Nanobody variants against acyl-coenzyme A thioesterase THEM4

Target, acyl-coenzyme A thioesterase THEM4 from Vibrionales: MLIQRPENHLSCVICGEKKSDNELGLTFNVEKEGVVSTTFTPTNVVQGYQGVMHGGMICSLLDSAMTNCLFSLGVHAMTADLNVRFIHPVPLDQPITILGEFIQQRRGIYQLSSSLTHLGVKLATATAKFVVPKS

Starting nanobody, numbered sequentially along the chain: EVQLVESGGGVVQPGGSLRLSCAASGFDDDPLVSYWYRQAAGIERELIARIFLGGSTKYVDSVKGRFTISRDNSENTMYLQMNSLRAEDTGLYYCAASYSDPLGYGLRKYWGQGTLVTVSS

Predicted starting complex, target first:
């Protein structure tokens, strides 16, 4: 099932429509209510050190998975904090899976987690808090 | 103790209207997603409408344009306005809602007991 993103998120560098080498064009799928994932094979476009993904890009992918999980629940919120654990280097040219999962919501603060895996092994994980902007 | 309770079912003639209500009690927060399902005799229960906390809605094609899901957060009540009813709309209608688990993790889906809608001349 496709996740409907808000109008002001259609040009996202991670999940926006791919119009150049600047966007990844990832589509997240709903695995079950409150869980989303995507799979892709990173190339040198996201390279940091030779042969491995840039740590900042890892953070962006983990955040995007959680943001898309919230989109799947009809929630349009902004990242308020992001905590990332780097477990193993993320190699290029190997398929990886990015998973985002709803954890809890209290008083308008949404807590989520995400993981980046290769062949069932976690290479990085994140937790984050999201808040709906006041208008 | 948390619960969802449907009301508003009944007998109506084809072309008529009914409004179903789903009152929530005992929950600490608003649901992230609320649903209406229906089950006709001999058929599996089917999702017919959803409303998300942000207010967006989704419908199956067979009810689109005739049914409207809505929610009043101040009353902890969700509604289904059913217009232009047809014989094939006859069935047991269930509300459901997914809440953040009060014990800390994930979503829990809760169900009402159902309210019967009969469309017959």
């Amino acid at each position: 099932m496709l996740i409907q993103r808000p109008e002001n998120h259609l040009s996202c560098v991670i999940c926006g429509e791919k119009k150049s080498d600047n966007e990844l064009g990832l589509t997240f799928n709903v695995e079950k209510e409150g869980v989303v994932s995507t799979t892709f094979t990173p190339t040198n476009v996201v390279q940091g050190y030779q042969g491995v993904m840039h740590g900042g890009m890892i953070c962006s992918l983990l955040d995007s998975a959680m943001t898309n999980c919230l989109f799947s629940l009809g929630v349009h919120a902004m990242t308020a904090d992001l905590n990332v654990r780097f477990i193993h280097p993320v190699p290029l040219d190997q398929p990886i899976t990015i998973l985002g999962e709803f954890i809890q919501q209290r008083r308008g603060i949404y807590q989520l987690s995400s993981s980046l895996t290769h062949l069932g092994v976690k290479l990085a994980t994140a937790t984050a808090k999201f808040v709906v902007p006041k208008s | 103790e948390v619960q969802l309770v449907e009301s508003g079912g009944g007998v109506v003639q084809p072309g008529g209207s009914l409004r179903l209500s789903c009152a929530a009690s005992g929950f600490d927060d608003d649901p992230l997603v609320s649903y209406w399902y229906r089950q006709a005799a001999g058929i599996e229960r089917e999702l017919i409408a959803r409303i998300f906390l942000g207010g967006s809605t989704k419908y199956v094609d067979s009810v689109k344009g005739r049914f409207t899901i809505s929610r009043d957060n101040s009353e902890n009540t969700m509604y289904l306005q059913m217009n232009s009813l047809r014989a094939e709309d006859t069935g047991l209608y269930y509300c459901a809602a997914s809440y953040s688990d009060p014990l800390g993790y994930g979503l829990r889906k809760y169900w009402g007991q159902g309210t019967l809608v009969t469309v017959s001349s």

The structures were computed and the outcomes came from comparing their predicted interfaces, so nothing here was measured.

1. Threonine in place of the binder's Ser100, in CDR3, severely compromised predicted affinity relative to the starting design, which remained the reference. Serine had rested against target Phe102 and hydrogen-bonded to the backbone of target Gln105, whereas the variant could not be placed reliably. Threonine keeps the hydroxyl but adds a methyl branch, which suggested there was little spare room.

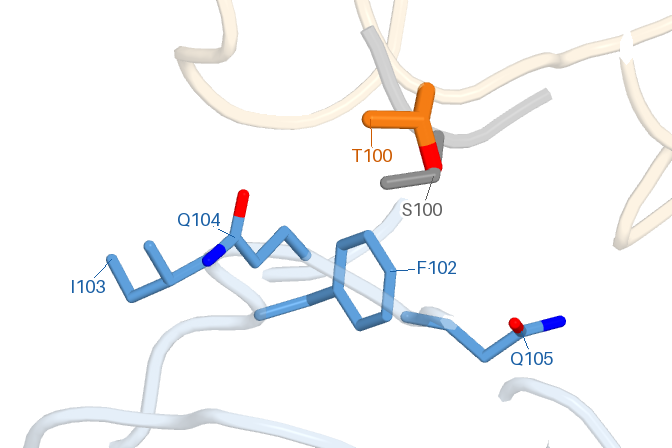
Threonine in place of Ser100 beside target Phe102 to Gln105, with the old side chain gray, the new one orange and target residues blue. Dashes in these pictures mark polar contacts in a single prediction; the text follows the consensus of the predictions, so the two can differ.

2. The binder was altered by alanine in place of Gly54, in CDR2, and tyrosine in place of Ser100. Its predicted grip was greatly loosened. Gly54 had only grazed target Gly74, while Ser100 had engaged target Phe102 and Gln105, and no dependable binding mode remained. A bulky ring at position 100 was the likelier cause, though neither mutation was tested alone.

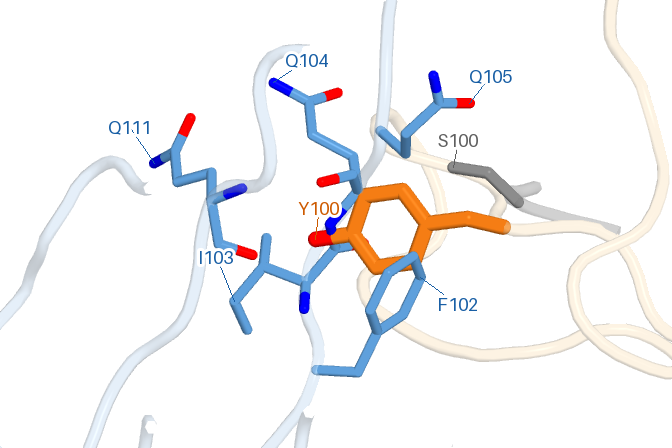
Tyrosine in place of Ser100, overlaid on the reference pose, with target Phe102 to Gln105 and Gln111.

3. Valine in place of the binder's Gly106, in CDR3 — predicted call: far worse. Glycine had formed a main-chain hydrogen bond with Ile103 on a target strand, and with valine the binder's position became uncertain. Such pairing brings two backbones close, and a side chain may have obstructed the approach or distorted the loop.

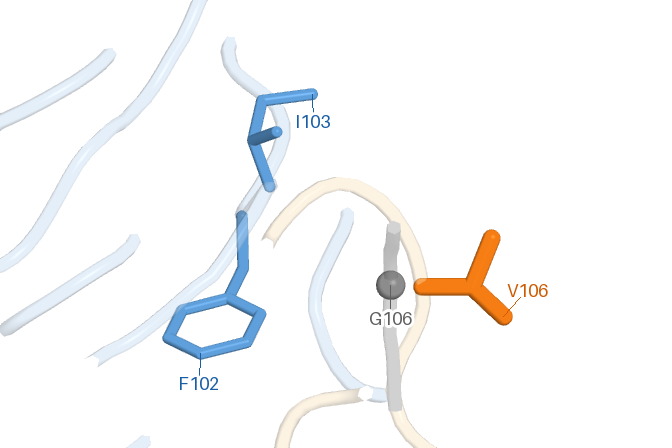
Valine in place of Gly106, overlaid on the reference pose, with target Phe102 and Ile103.

4. Histidine in place of the binder's Val33, in CDR1, together with leucine in place of Phe52, in CDR2, compromised predicted affinity. Val33 had brushed target Glu33 and Leu73, and Phe52 had lain against target Leu73 and Gly74. The new complex was too uncertain for its contacts to explain the loss or assign it to either mutation.

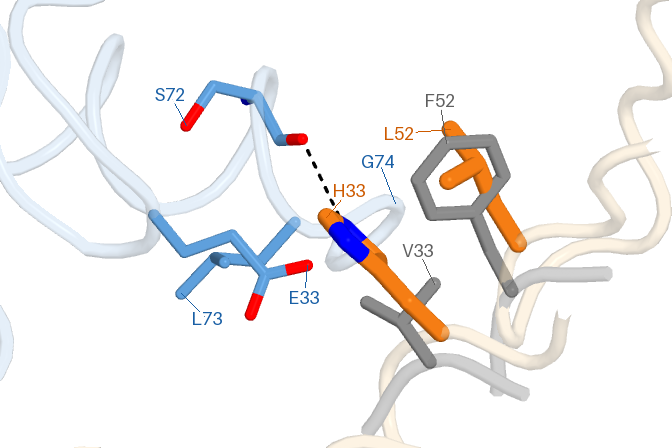
Histidine in place of Val33 and leucine in place of Phe52, with target Glu33, Ser72, Leu73 and Gly74.

5. The binder was altered by aspartate in place of Gly106, and its modelled grip became much looser. Where glycine had paired with the backbone of target Ile103, no trustworthy arrangement emerged. A charged side chain had now fared as poorly as a hydrophobic one, pointing to a need for glycine's small size or backbone freedom.

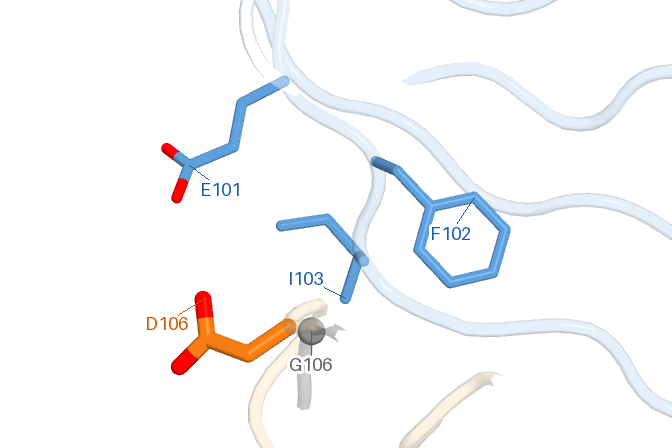
Aspartate in place of Gly106, overlaid on the reference pose, with target Glu101, Phe102 and Ile103.

6. Isoleucine in place of the binder's Leu107, in CDR3 — predicted call: no real difference. Both isomers nestled against target Glu33, Leu73 and Phe102, and in the variant binder Tyr105 also met target Gln104. Hydrophobic bulk seemed to matter more here than the position of the branch. The reference kept leucine.

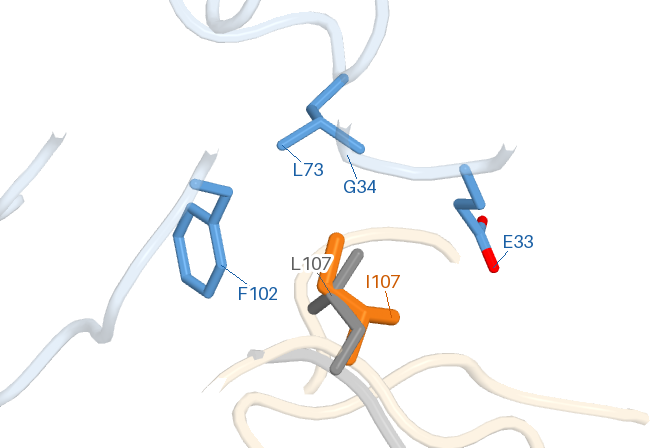
Isoleucine in place of Leu107, with target Glu33, Gly34, Leu73 and Phe102.

7. Lysine in place of the binder's Tyr35, in CDR1, spared predicted affinity without improving it. Tyrosine's hydrogen bond to Glu33, on a target loop, became a salt bridge. Either donor apparently satisfied the carboxylate, and the cost of drawing charges out of water may have offset the added attraction. Tyrosine was retained.

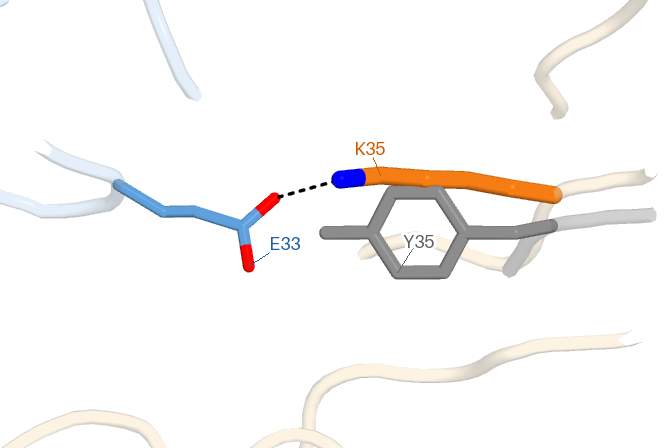
Lysine in place of Tyr35, with target Glu33.

8. The binder was altered by arginine in place of Gly104, in CDR3. Its predicted grip stayed about as it was, and the mutation was not kept. Glycine had only skimmed target Ile103 and Gln104, and arginine found no lasting partner, probably because it faced solvent.

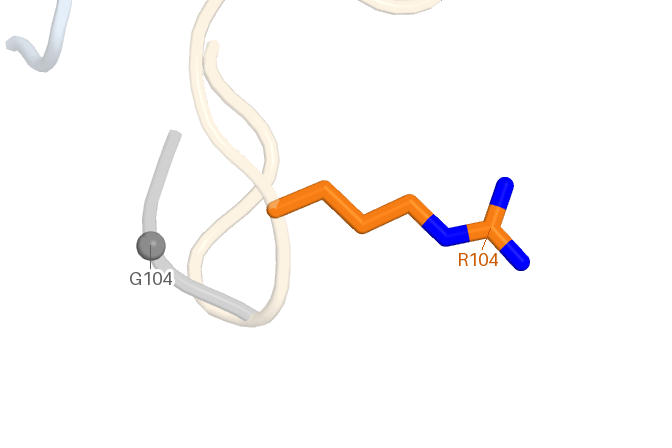
Arginine in place of Gly104, with the reference binder overlaid on the new pose and no target residue close enough to draw.

9. Isoleucine in place of the binder's Tyr35 — predicted call: worse. Tyrosine had donated a hydrogen bond to target Glu33, and the variant had no well-defined placement. Isoleucine is shorter and has no polar tip. Given the tolerance for lysine, this position appeared to need a donor long enough to reach the acid.

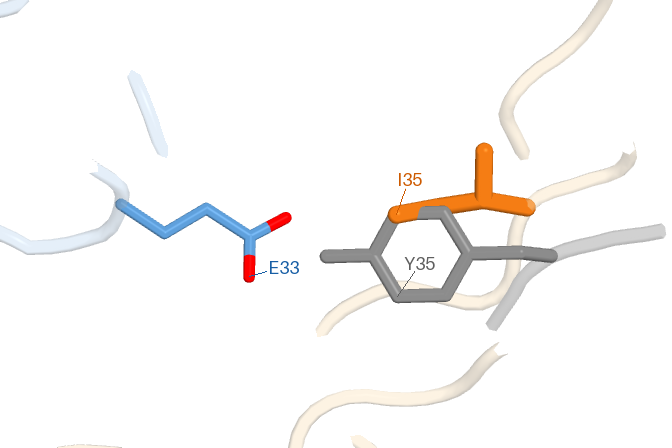
Isoleucine in place of Tyr35, with target Glu33.

10. Glutamine in place of the binder's Gly104 left predicted affinity essentially unchanged and was not adopted. Glycine's faint contact with target Ile103 and Gln104 gave way to no persistent contact at all. As with arginine, the side chain seemed to lie outside the working interface.

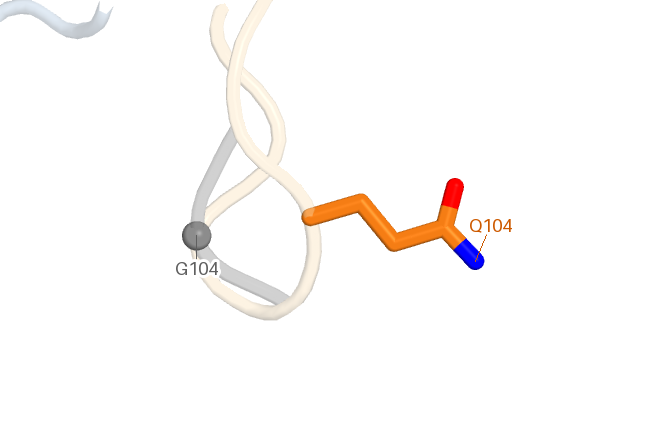
Glutamine in place of Gly104, with the reference binder overlaid on the new pose and no target residue within drawing range.

11. Threonine in place of the binder's Ser100 and arginine in place of its Gly106 — predicted call: far worse. The original residues had bonded to the target backbone at Gln105 and Ile103, respectively, and without them no reliable complex was obtained. Threonine alone had been very damaging in round 1, so arginine's share could not be judged.

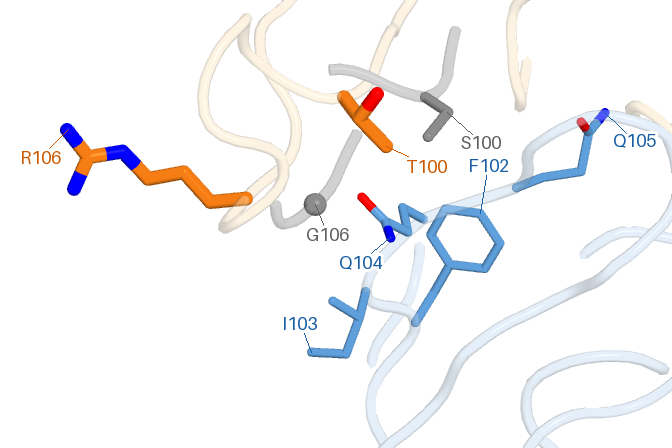
Threonine in place of Ser100 and arginine in place of Gly106, with target Phe102 to Gln105.

12. Leucine in place of the binder's Ser100 — predicted call: far worse, with the binder's orientation left unresolved. Leucine has no hydroxyl to reproduce serine's bond to the backbone of target Gln105, and it was probably too large for the space beside target Phe102.

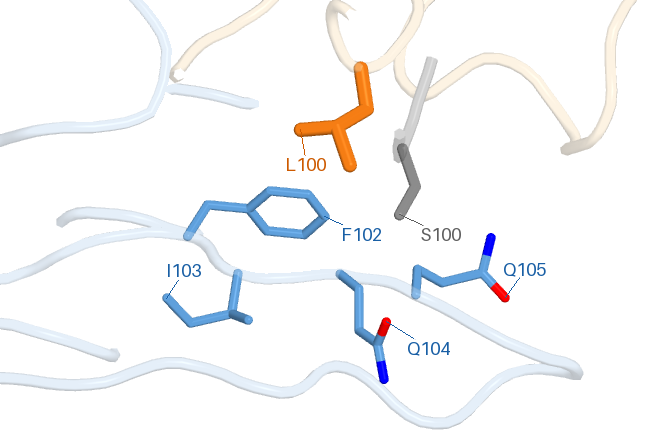
Leucine in place of Ser100, with target Phe102 to Gln105.

13. Aspartate in place of the binder's Gly54 boosted predicted affinity, and the variant became the reference. Glycine had scarcely reached Gly74 in a target loop. Aspartate made a main-chain hydrogen bond with that residue, packed against it and target His76, and also hydrogen-bonded to His76. A carboxylate is a natural acceptor for a histidine ring's NH, and these gains apparently outweighed the loss of contact between binder Phe52 and target Gly74.

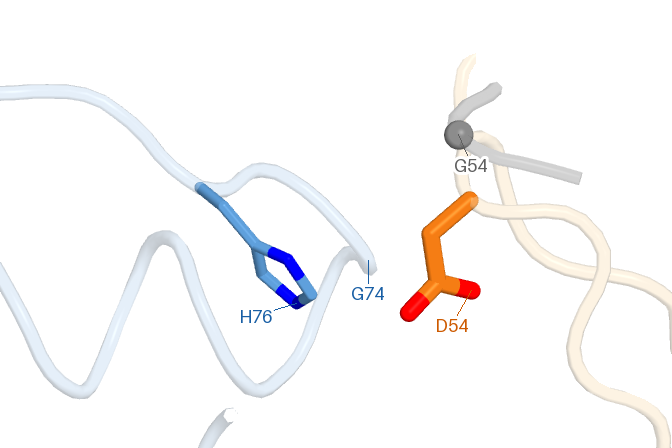
Aspartate in place of Gly54, with target Gly74 and His76.

14. The binder, now carrying Asp54, was altered by leucine in place of Phe52. Its predicted grip was tightened, and the mutation was carried forward. Phenylalanine had been touching only target Leu73, whereas leucine reached Gly74 as well, and binder Leu53 gained a main-chain hydrogen bond with target Leu73. The smaller side chain may have let CDR2 settle closer to the end of the target helix. This cast suspicion on binder His33 for the loss in round 4, although that variant also lacked Asp54.

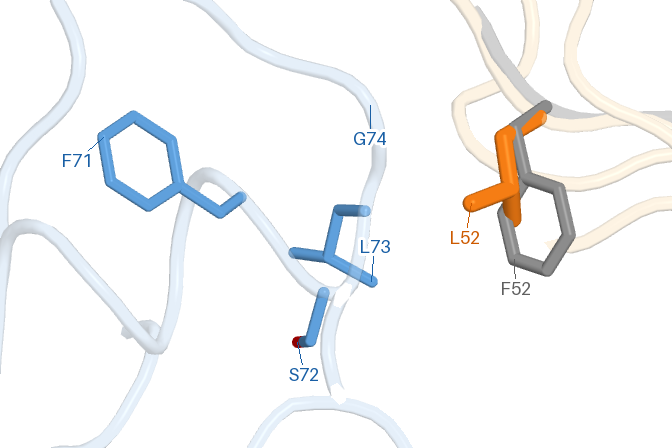
Leucine in place of Phe52, with target Phe71, Ser72, Leu73 and Gly74.

15. Arginine in place of the binder's Lys109, in CDR3 — predicted call: no appreciable difference. Lysine had made no stable contact, while arginine formed a salt bridge with target Glu33. That acid already had partners on the binder, which may be why another added so little. Lysine stayed in the reference.

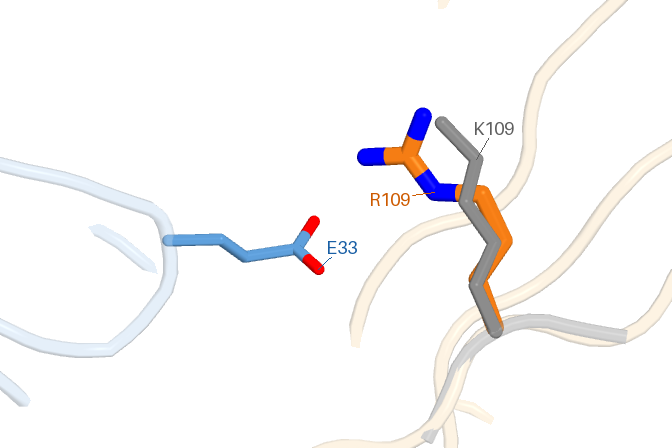
Arginine in place of Lys109, with target Glu33.

16. Glycine in place of the binder's Ser100 compromised predicted affinity and was set aside. In the reference, serine sat against target Phe102 and Gln105 and bonded to the latter's backbone. Glycine kept only a glancing contact with Phe102, and the main-chain bond between binder Leu53 and target Leu73 also disappeared. Smallness alone therefore seemed insufficient without serine's hydroxyl and packing.

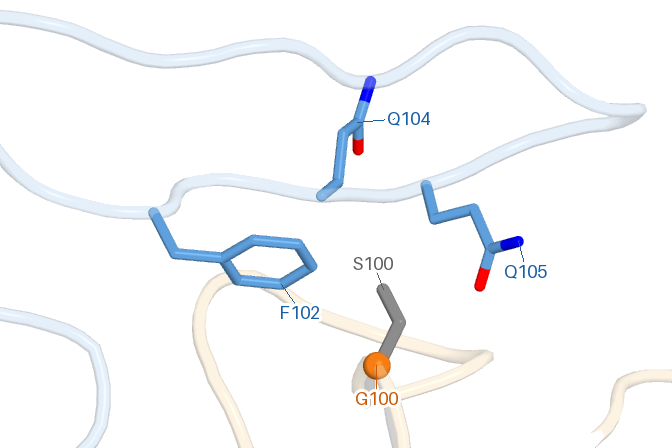
Glycine in place of Ser100, with target Phe102, Gln104 and Gln105.

17. The binder was altered by alanine in place of Leu53, in CDR2, and arginine in place of Tyr105, in CDR3. Its modelled grip was tightened, and both mutations entered the reference. Alanine preserved the main-chain bond to target Leu73 and added packing against target Gly74. Tyrosine had leaned on target Ile103 and Gln104, while arginine merely grazed Ile103. A closer CDR2 fit was a plausible explanation, but neither mutation could be credited separately.

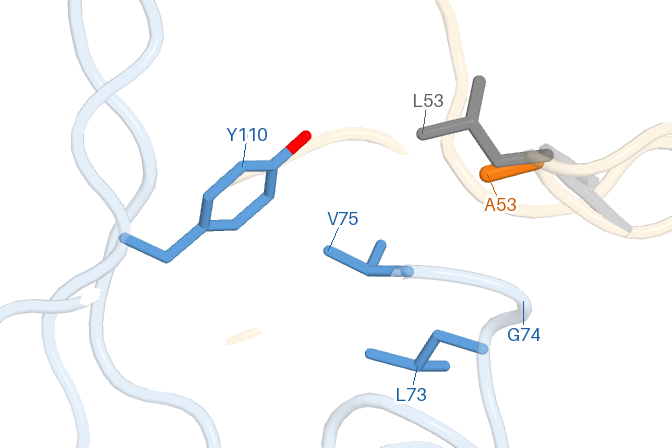
Alanine in place of Leu53, with target Leu73, Gly74, Val75 and Tyr110.

The best design overall came from round 17 and differed from the start by Leu52, Ala53, Asp54 and Arg105. It ranked far above the starting nanobody in predicted binding, and its interface was modelled with confidence.

Final nanobody: EVQLVESGGGVVQPGGSLRLSCAASGFDDDPLVSYWYRQAAGIERELIARILADGSTKYVDSVKGRFTISRDNSENTMYLQMNSLRAEDTGLYYCAASYSDPLGRGLRKYWGQGTLVTVSS

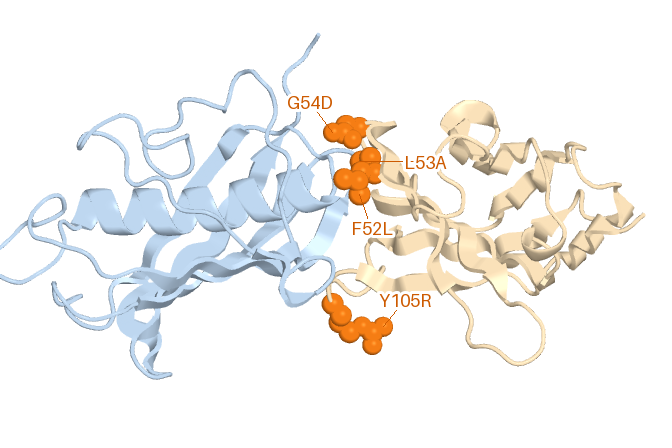
The whole final complex, with the target pale blue, the binder pale orange and side chains that differ from the start as orange spheres.

Taken together, the predictions favored a binder that met the target's backbone closely in two places. Along the target strand from Phe102 to Gln105, they called for a small hydroxyl-bearing serine at binder position 100 and a glycine at 106. Around target Leu73 to His76, they favored a compact CDR2, with leucine at 52 for packing, aspartate at 54 to engage His76, and main-chain bonds from 53 and 54. Alanine suited position 53, though it was tested only alongside binder Arg105.

Between these sites, binder Leu32 and Leu107 covered the hydrophobic target residues Leu73 and Phe102, and isoleucine served about as well at 107. Target Glu33 was met by binder Ser98 and by a long donor at 35, either tyrosine or lysine. Binder positions 32 and 98 were never varied, so their roles rested on modelled contacts alone.

The predictions offered no reward for long polar side chains at binder position 104 or for an extra salt bridge from 109. They argued against enlarging or removing the side chain of Ser100, adding one at Gly106, or putting a nonpolar residue such as isoleucine at 35, and more tentatively against histidine at binder position 33.